A nanobody meets bacterial holo-[acyl-carrier-protein] synthase

Our target is bacterial holo-[acyl-carrier-protein] synthase: MVVGVGIDICENDRISEMLGKYKERFLNRVFTPEEVSYCLKKKDPIPHLAARFAVKEAFIKALGMRRDLTISYRDVGLKGSEGKKDIHVTGKLAEMLETKTVSSVHFSISHARDYSNACVILERG

Our starting nanobody is: QVQLQESGGGLVQAGGSLRLSCAASGSTSGWKTLTWYRQAPGKQREWVATMFSNGVIGYASSVEGRFTLSRDNAKNTVYLQMNSLKPEDTAVYYCNLRFGDERYWGQGTQVTVSS

Folding the sequences together gives this model.
Amino acid sequence: MVVGVGIDICENDRISEMLGKYKERFLNRVFTPEEVSYCLKKKDPIPHLAARFAVKEAFIKALGMRRDLTISYRDVGLKGSEGKKDIHVTGKLAEMLETKTVSSVHFSISHARDYSNACVILERG
Amino acid sequence: QVQLQESGGGLVQAGGSLRLSCAASGSTSGWKTLTWYRQAPGKQREWVATMFSNGVIGYASSVEGRFTLSRDNAKNTVYLQMNSLKPEDTAVYYCNLRFGDERYWGQGTQVTVSS
């Protein structure tokens, strides 16, 4: 049974602007060290960072939550290599999955020149 | 239908590491979550980490970055790697396997972290 769906679309230029304005502070506030390491190895990191930002937003939406001071974007992120990426989650977001008795977490990402998007689906079995 | 056996607990000094195992006997087909809980004397059971059926993993804030959950499908075993252990990690650790509304528990393994 589907108990949550979240979708988010992120402009790649938004990520580029935030990185240009805040530099490492932006990266460290929003992304996990593993996400930063993975993305910065790419020739063009921006679409990869944007896709991961969209995952975070889509995940929060799928839980029916709104971001506040108790939720960090670093509490959810992608881990793993090309083709074998998984969502890793901690903190309040992970507690909410347990509270809602979620059994599976599904996601997909896509990116093009100008945009990146993510979809997150939560199931309870 | 399923029996769970925890192992790997023991006494360790603060800053040390332990690897807990949860071995399942019987069929685990159709499982929904694999969860570690812990309980210290006189305290409520605390959620530690969960592996969801499609491989997503969640951690409690108190253990994030220090504990790693993994699975060996061939051995039907789930592992909890615990690094940088602290005295407050001292507890009996239980694994739990959920199928829909049914839950199966192991007997627990004691972890004691001395200063």

The site includes two stretches of target strand, D86 to V89 and S103 to F107, and a helix carrying A94, L97 and E98. The binder meets it with CDR2, helped by CDR1, CDR3 and framework residues, all numbered sequentially rather than by an antibody scheme. Every structure and every effect on binding here is predicted, not measured. Each round mutates the best design so far, which we call the template.

We begin with T33→L in CDR1 and S53→R in CDR2. T33 grazes the target's V102 and S103, while S53 hydrogen-bonds to its S103 and S104. According to the prediction, the variant binds worse than the template. It has no reliable pose, and either larger side chain could be crowding the strand.

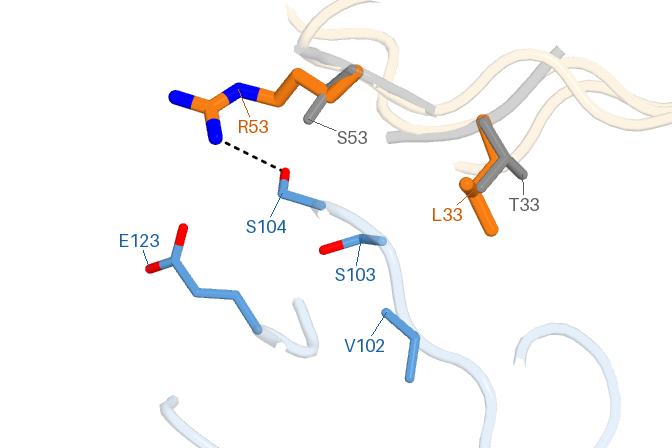
S53→R and T33→L near the target's V102, S103 and S104, with old side chains gray, new ones orange and target residues blue. The close-ups each come from a single predicted structure, whose polar contacts are dashed; the discussion ignores those that don't recur across predictions.

Next is F52→H, replacing a CDR2 ring that rests on the target's L97, V102 and S103. Introduced into this binder, it impairs predicted binding. No convincing pose emerges; histidine is probably too small and polar for this largely greasy patch.

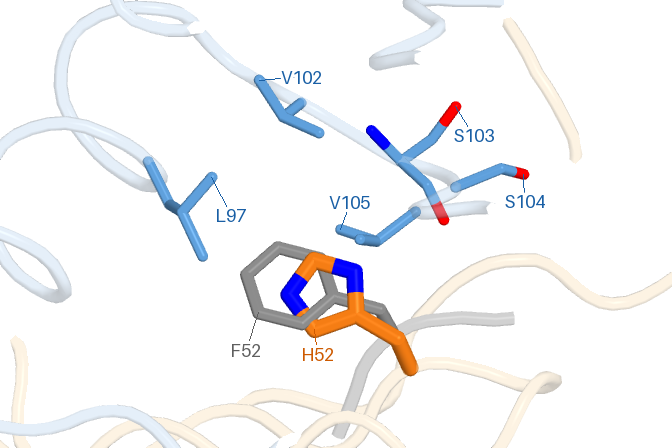
F52→H beside the target's L97 and V102 to V105.

Round three pairs F52→Y, at that same patch, with R103→K in CDR3, where the arginine brushes the target's E98. These may leave the binder about as potent as the template, the model suggests. Tyrosine keeps the ring's contacts, while lysine finds no lasting partner. A six-membered ring seems to suit position 52, but we keep the template.

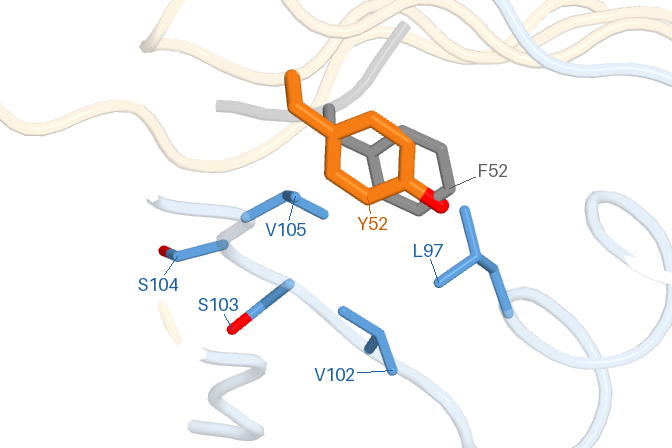
F52→Y with the target's L97 and V102 to V105.

Now take N54→H. This CDR2 asparagine lies against the target's S104 and hydrogen-bonds to the backbone of its V105. The variant is predicted to be a worse binder. Its placement is uncertain; perhaps a rigid ring fits awkwardly here.

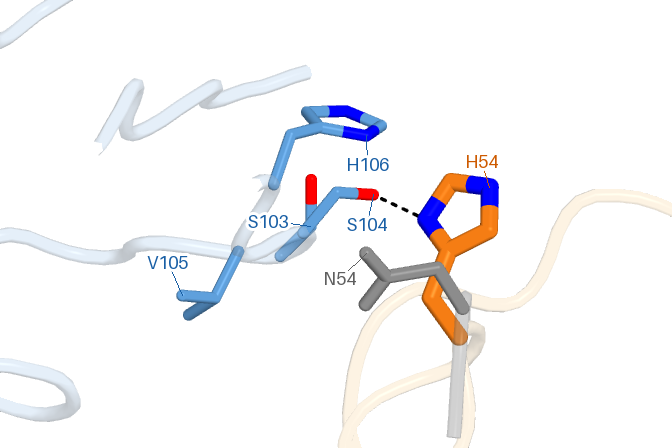
N54→H alongside target residues S103 to H106.

Round five combines T35→I in CDR1 with V56→Y in CDR2. T35 just reaches the target's E98, and V56 sits against its V105. After these mutations, computed affinity is far lower. There is no dependable pose. Tyrosine may overfill valine's space, though isoleucine could also be responsible.

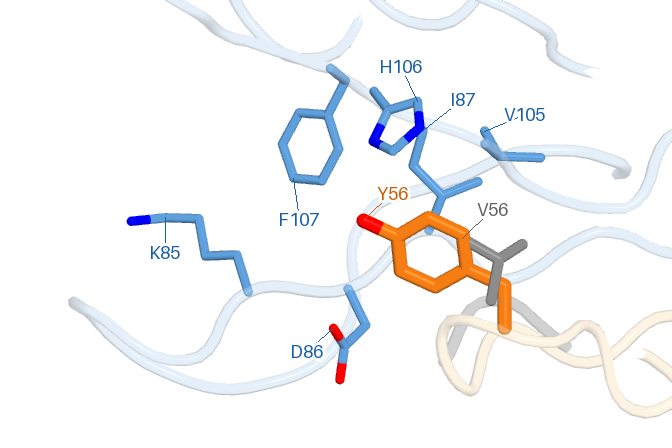
V56→Y among the target's I87, V105 and F107.

Then comes T50→N, changing a CDR2 hydroxyl that hydrogen-bonds to the target's E98. Here predicted binding goes down, and the model cannot settle on a pose. Asparagine can also donate hydrogen bonds, so its shape may be the difficulty.

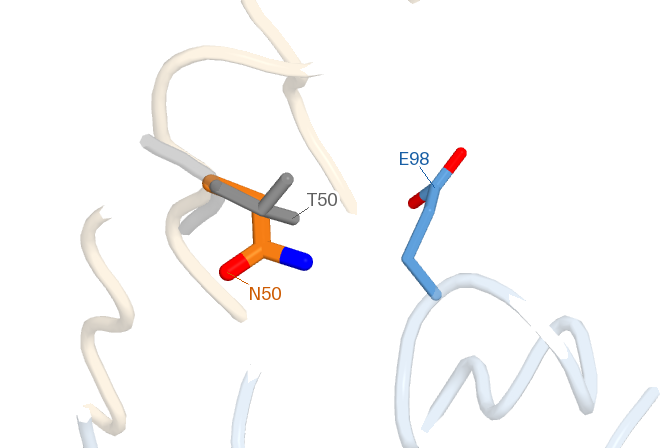
T50→N facing the target's E98.

Round seven makes three CDR2 mutations: N54→D, I57→L and Y59→F. N54 bonds to the target's V105 backbone, I57 skims its I87 to V89, and Y59 uses its backbone to bond with the target's V89, T90 and G91. According to the prediction, this variant binds worse. Without a trustworthy pose, we cannot apportion the loss.

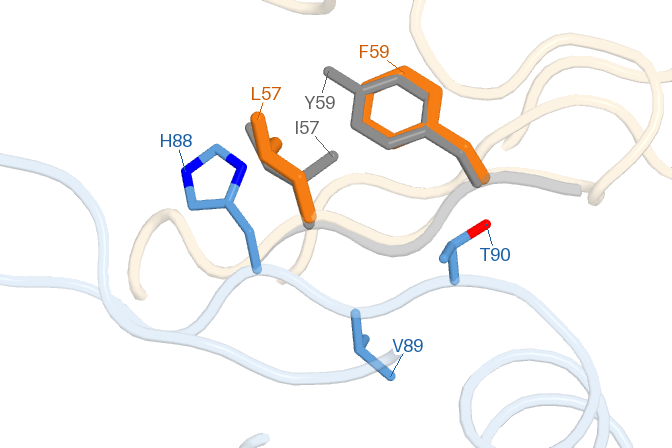
Y59→F and I57→L, laid onto the earlier design's pose, near the target's H88, V89 and T90.

We try Y59→K alone, at that same backbone-bonded position. It has essentially no effect on predicted binding. The backbone bonds survive, which probably explains the tolerance, although the binder's T50 loses its bond to the target's E98. We still have our starting template.

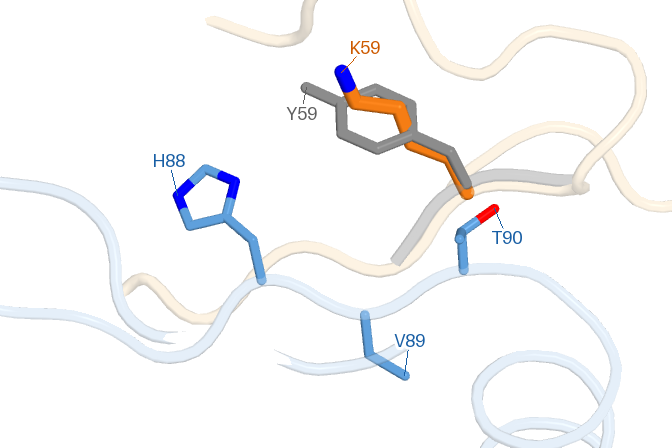
Y59→K beside the target's H88, V89 and T90.

Round nine is S53→H. The serine pairs backbone to backbone with the target's S103 and makes further hydrogen bonds to S103 and S104. By the model's account, the mutation may render the binder more potent. Histidine retains only the backbone pairing, so the contacts do not explain the gain. H53 joins the template.

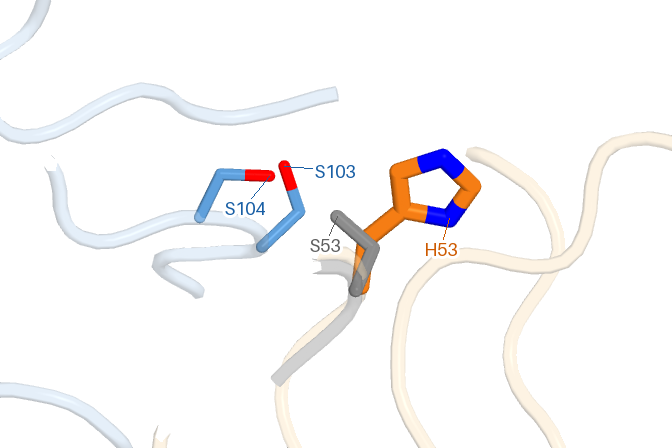
S53→H next to the target's S103 and S104.

Now we combine I57→F with R98→K. I57 only skims the target's I87 to V89, while R98, in CDR3, leans on the target's T101 and bonds to the backbone of T101 and V102. The variant is predicted to be a far better binder, and both mutations go forward.

F57 lies against the target's D86 and H88 and pairs its backbone with I87 and V89. The binder's G55 also pairs with I87, its F52 reaches S104 and V105, and its K98 rests on S103, while H53 loses its backbone pairing. CDR2 appears to zip along the target strand like an added strand of sheet. That could explain the gain, though neither mutation is tested alone.

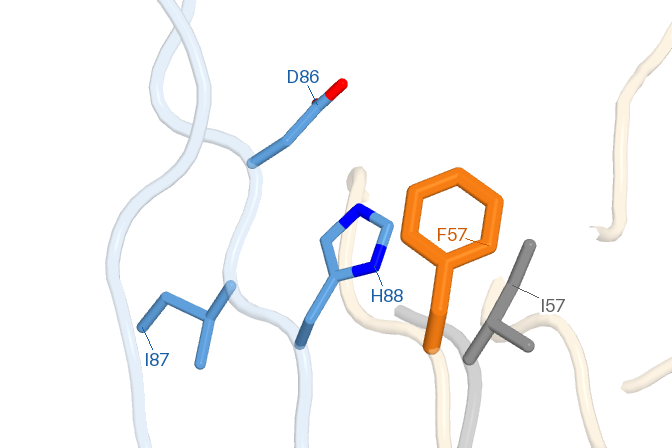
I57→F with the target's D86, I87 and H88.

Round eleven changes two rings, F52→N and F57→Y. F52 now spans the target's L97 and V102 to V105, and F57 covers its D86 and H88. After these mutations, expected affinity is much lower, with no credible pose. Losing the nonpolar ring at 52 is a plausible cause, but the added hydroxyl at 57 may contribute.

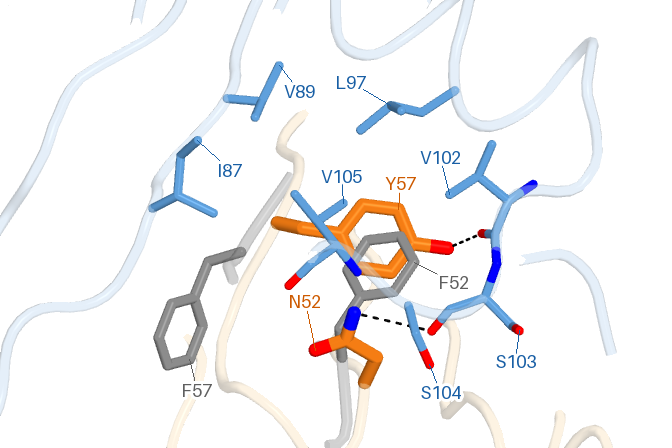
F57→Y and F52→N near the target's I87, V89, L97 and V102 to V105.

Consider N54→L with G55→L. N54 bonds to the target's V105 backbone, and G55 pairs with its I87. Predicted binding goes down sharply. L55 keeps the pairing, but L54 makes no stable contact and the binder's F52 slips off the target's S104. The turn may need glycine's flexibility, though we cannot separate the two mutations.

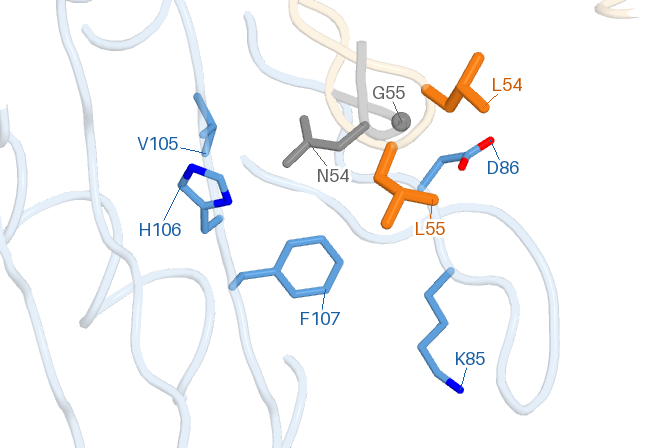
G55→L and N54→L near the target's K85, D86 and V105 to F107.

In CDR1 we try K32→G. The lysine lies against the target's S103 and hydrogen-bonds to the backbone of its G125. According to the prediction, the variant binds far worse, and no clear pose remains. Glycine probably both removes an anchor and loosens the loop.

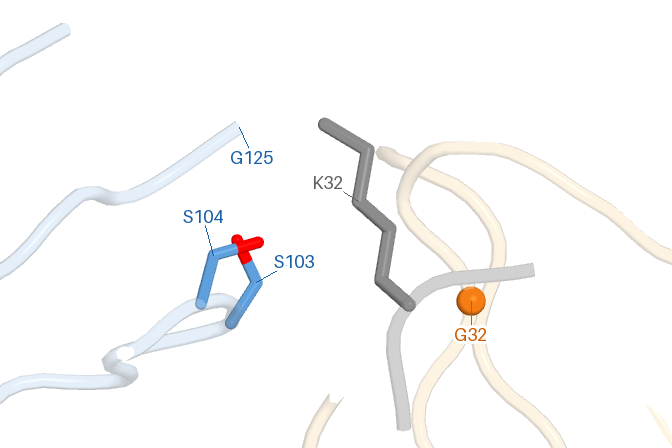
K32→G near the target's S103, S104 and G125.

Round fourteen is G58→S, at a CDR2 glycine in faint contact with the target's V89 and A94. Introduced into this binder, it improves predicted binding. Serine settles against A94, perhaps filling a small gap or steadying the strand. S58 enters the template.

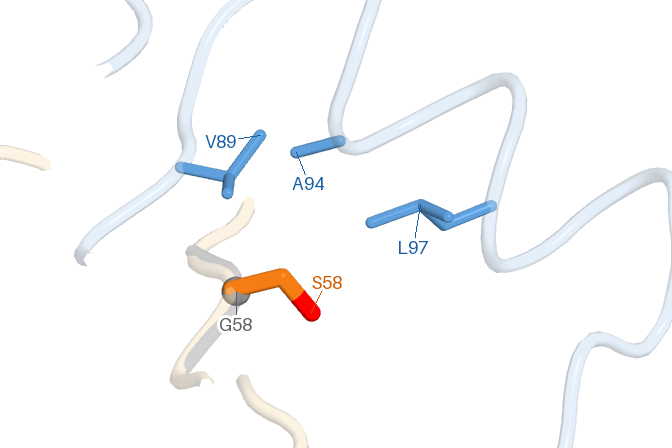
G58→S beside the target's V89, A94 and L97.

We revisit a neighbour with Y59→S. In this template, the tyrosine rests on the target's H88, besides making backbone bonds to V89 and T90. The mutation may render the binder far less potent, according to the model. Serine keeps those bonds and hydrogen-bonds to H88, but the binder's G55 and F57 lose their contacts with the target's I87 and D86, respectively. Since lysine was tolerated on the earlier template, side-chain length may matter here.

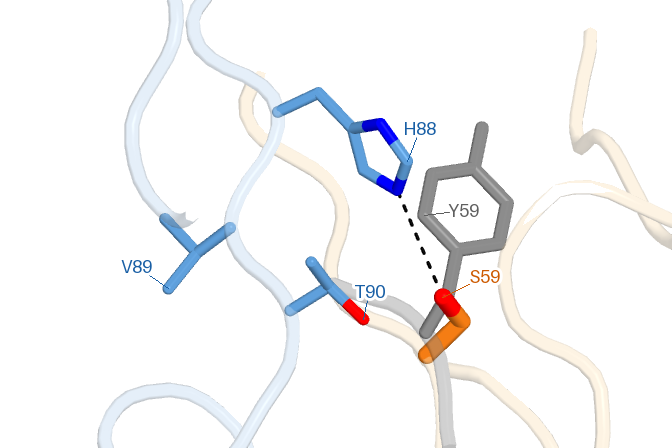
Y59→S with the target's H88, V89 and T90.

Next, F52→S replaces the ring lying along the target's V102 to V105. The variant is predicted to be a much worse binder. Serine hardly reaches S103, and the binder's K32, V56 and K98 each lose a contact. New hydrogen bonds elsewhere do not compensate, suggesting that the ring holds the surrounding interface in place.

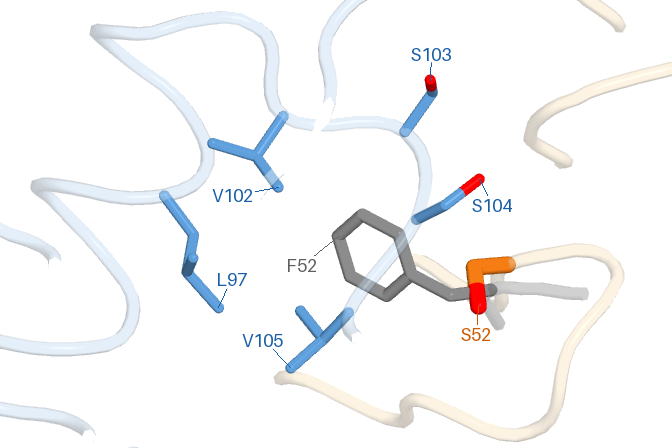
F52→S near the target's L97 and V102 to V105.

Round seventeen combines T33→S, N54→R and F99→L. T33 rests on the target's S103, N54 bonds to its V105 backbone, and F99, in CDR3, has no persistent contact. After these mutations, computed affinity is higher, and we keep all three. R54 lies against V105, perhaps using its long, flexible stem, so asparagine's hydrogen bond appears dispensable. S33 only grazes S103, L99 makes no lasting contact, and S58 comes away from the target's A94. No single mutation can take the credit.

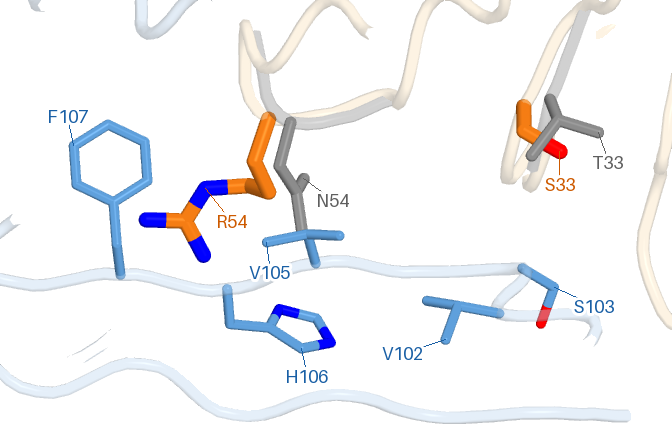
N54→R and T33→S near the target's V102, S103 and V105 to F107.

That gives our best design, carrying T33→S, S53→H, N54→R, I57→F, G58→S, R98→K and F99→L. It has a confidently modelled interface and is predicted to bind far better than the start.

Its sequence is: QVQLQESGGGLVQAGGSLRLSCAASGSTSGWKSLTWYRQAPGKQREWVATMFHRGVFSYASSVEGRFTLSRDNAKNTVYLQMNSLKPEDTAVYYCNLKLGDERYWGQGTQVTVSS

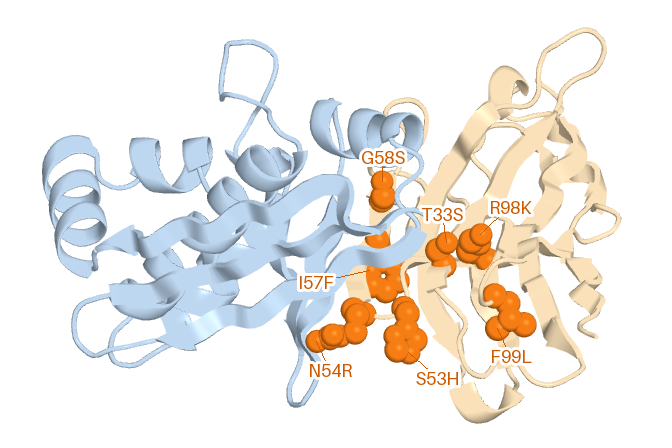
The whole final complex, with the target pale blue, the binder pale orange and side chains that differ from the start as orange spheres.

So what does this target want? The predictions favor a CDR2 whose backbone, at binder positions 55, 57 and 59, pairs with the target's I87 and V89. They favor a large aromatic ring at 52 over the target's V102 to V105, and a long side chain at 59, with tyrosine covering the target's H88. They also favor lysine at 32, reaching the target's S103 and G125, histidine at 53 and serine at 58.

Phenylalanine at 57, lysine at 98 and arginine at 54 belong to the favored design, though each arrived with other mutations. Valine at 56 nestles against the target's F59, V105 and F107, while framework W47 and E64 meet the target's helix and T90.

The predictions argue against small or strongly polar residues at binder position 52, glycine at 32, asparagine at 50, histidine at 54 and serine at 59. More tentatively, they discourage added bulk at 55 and 56. Here, an extra side-chain hydrogen bond appears to be a poor trade for close packing and a paired backbone.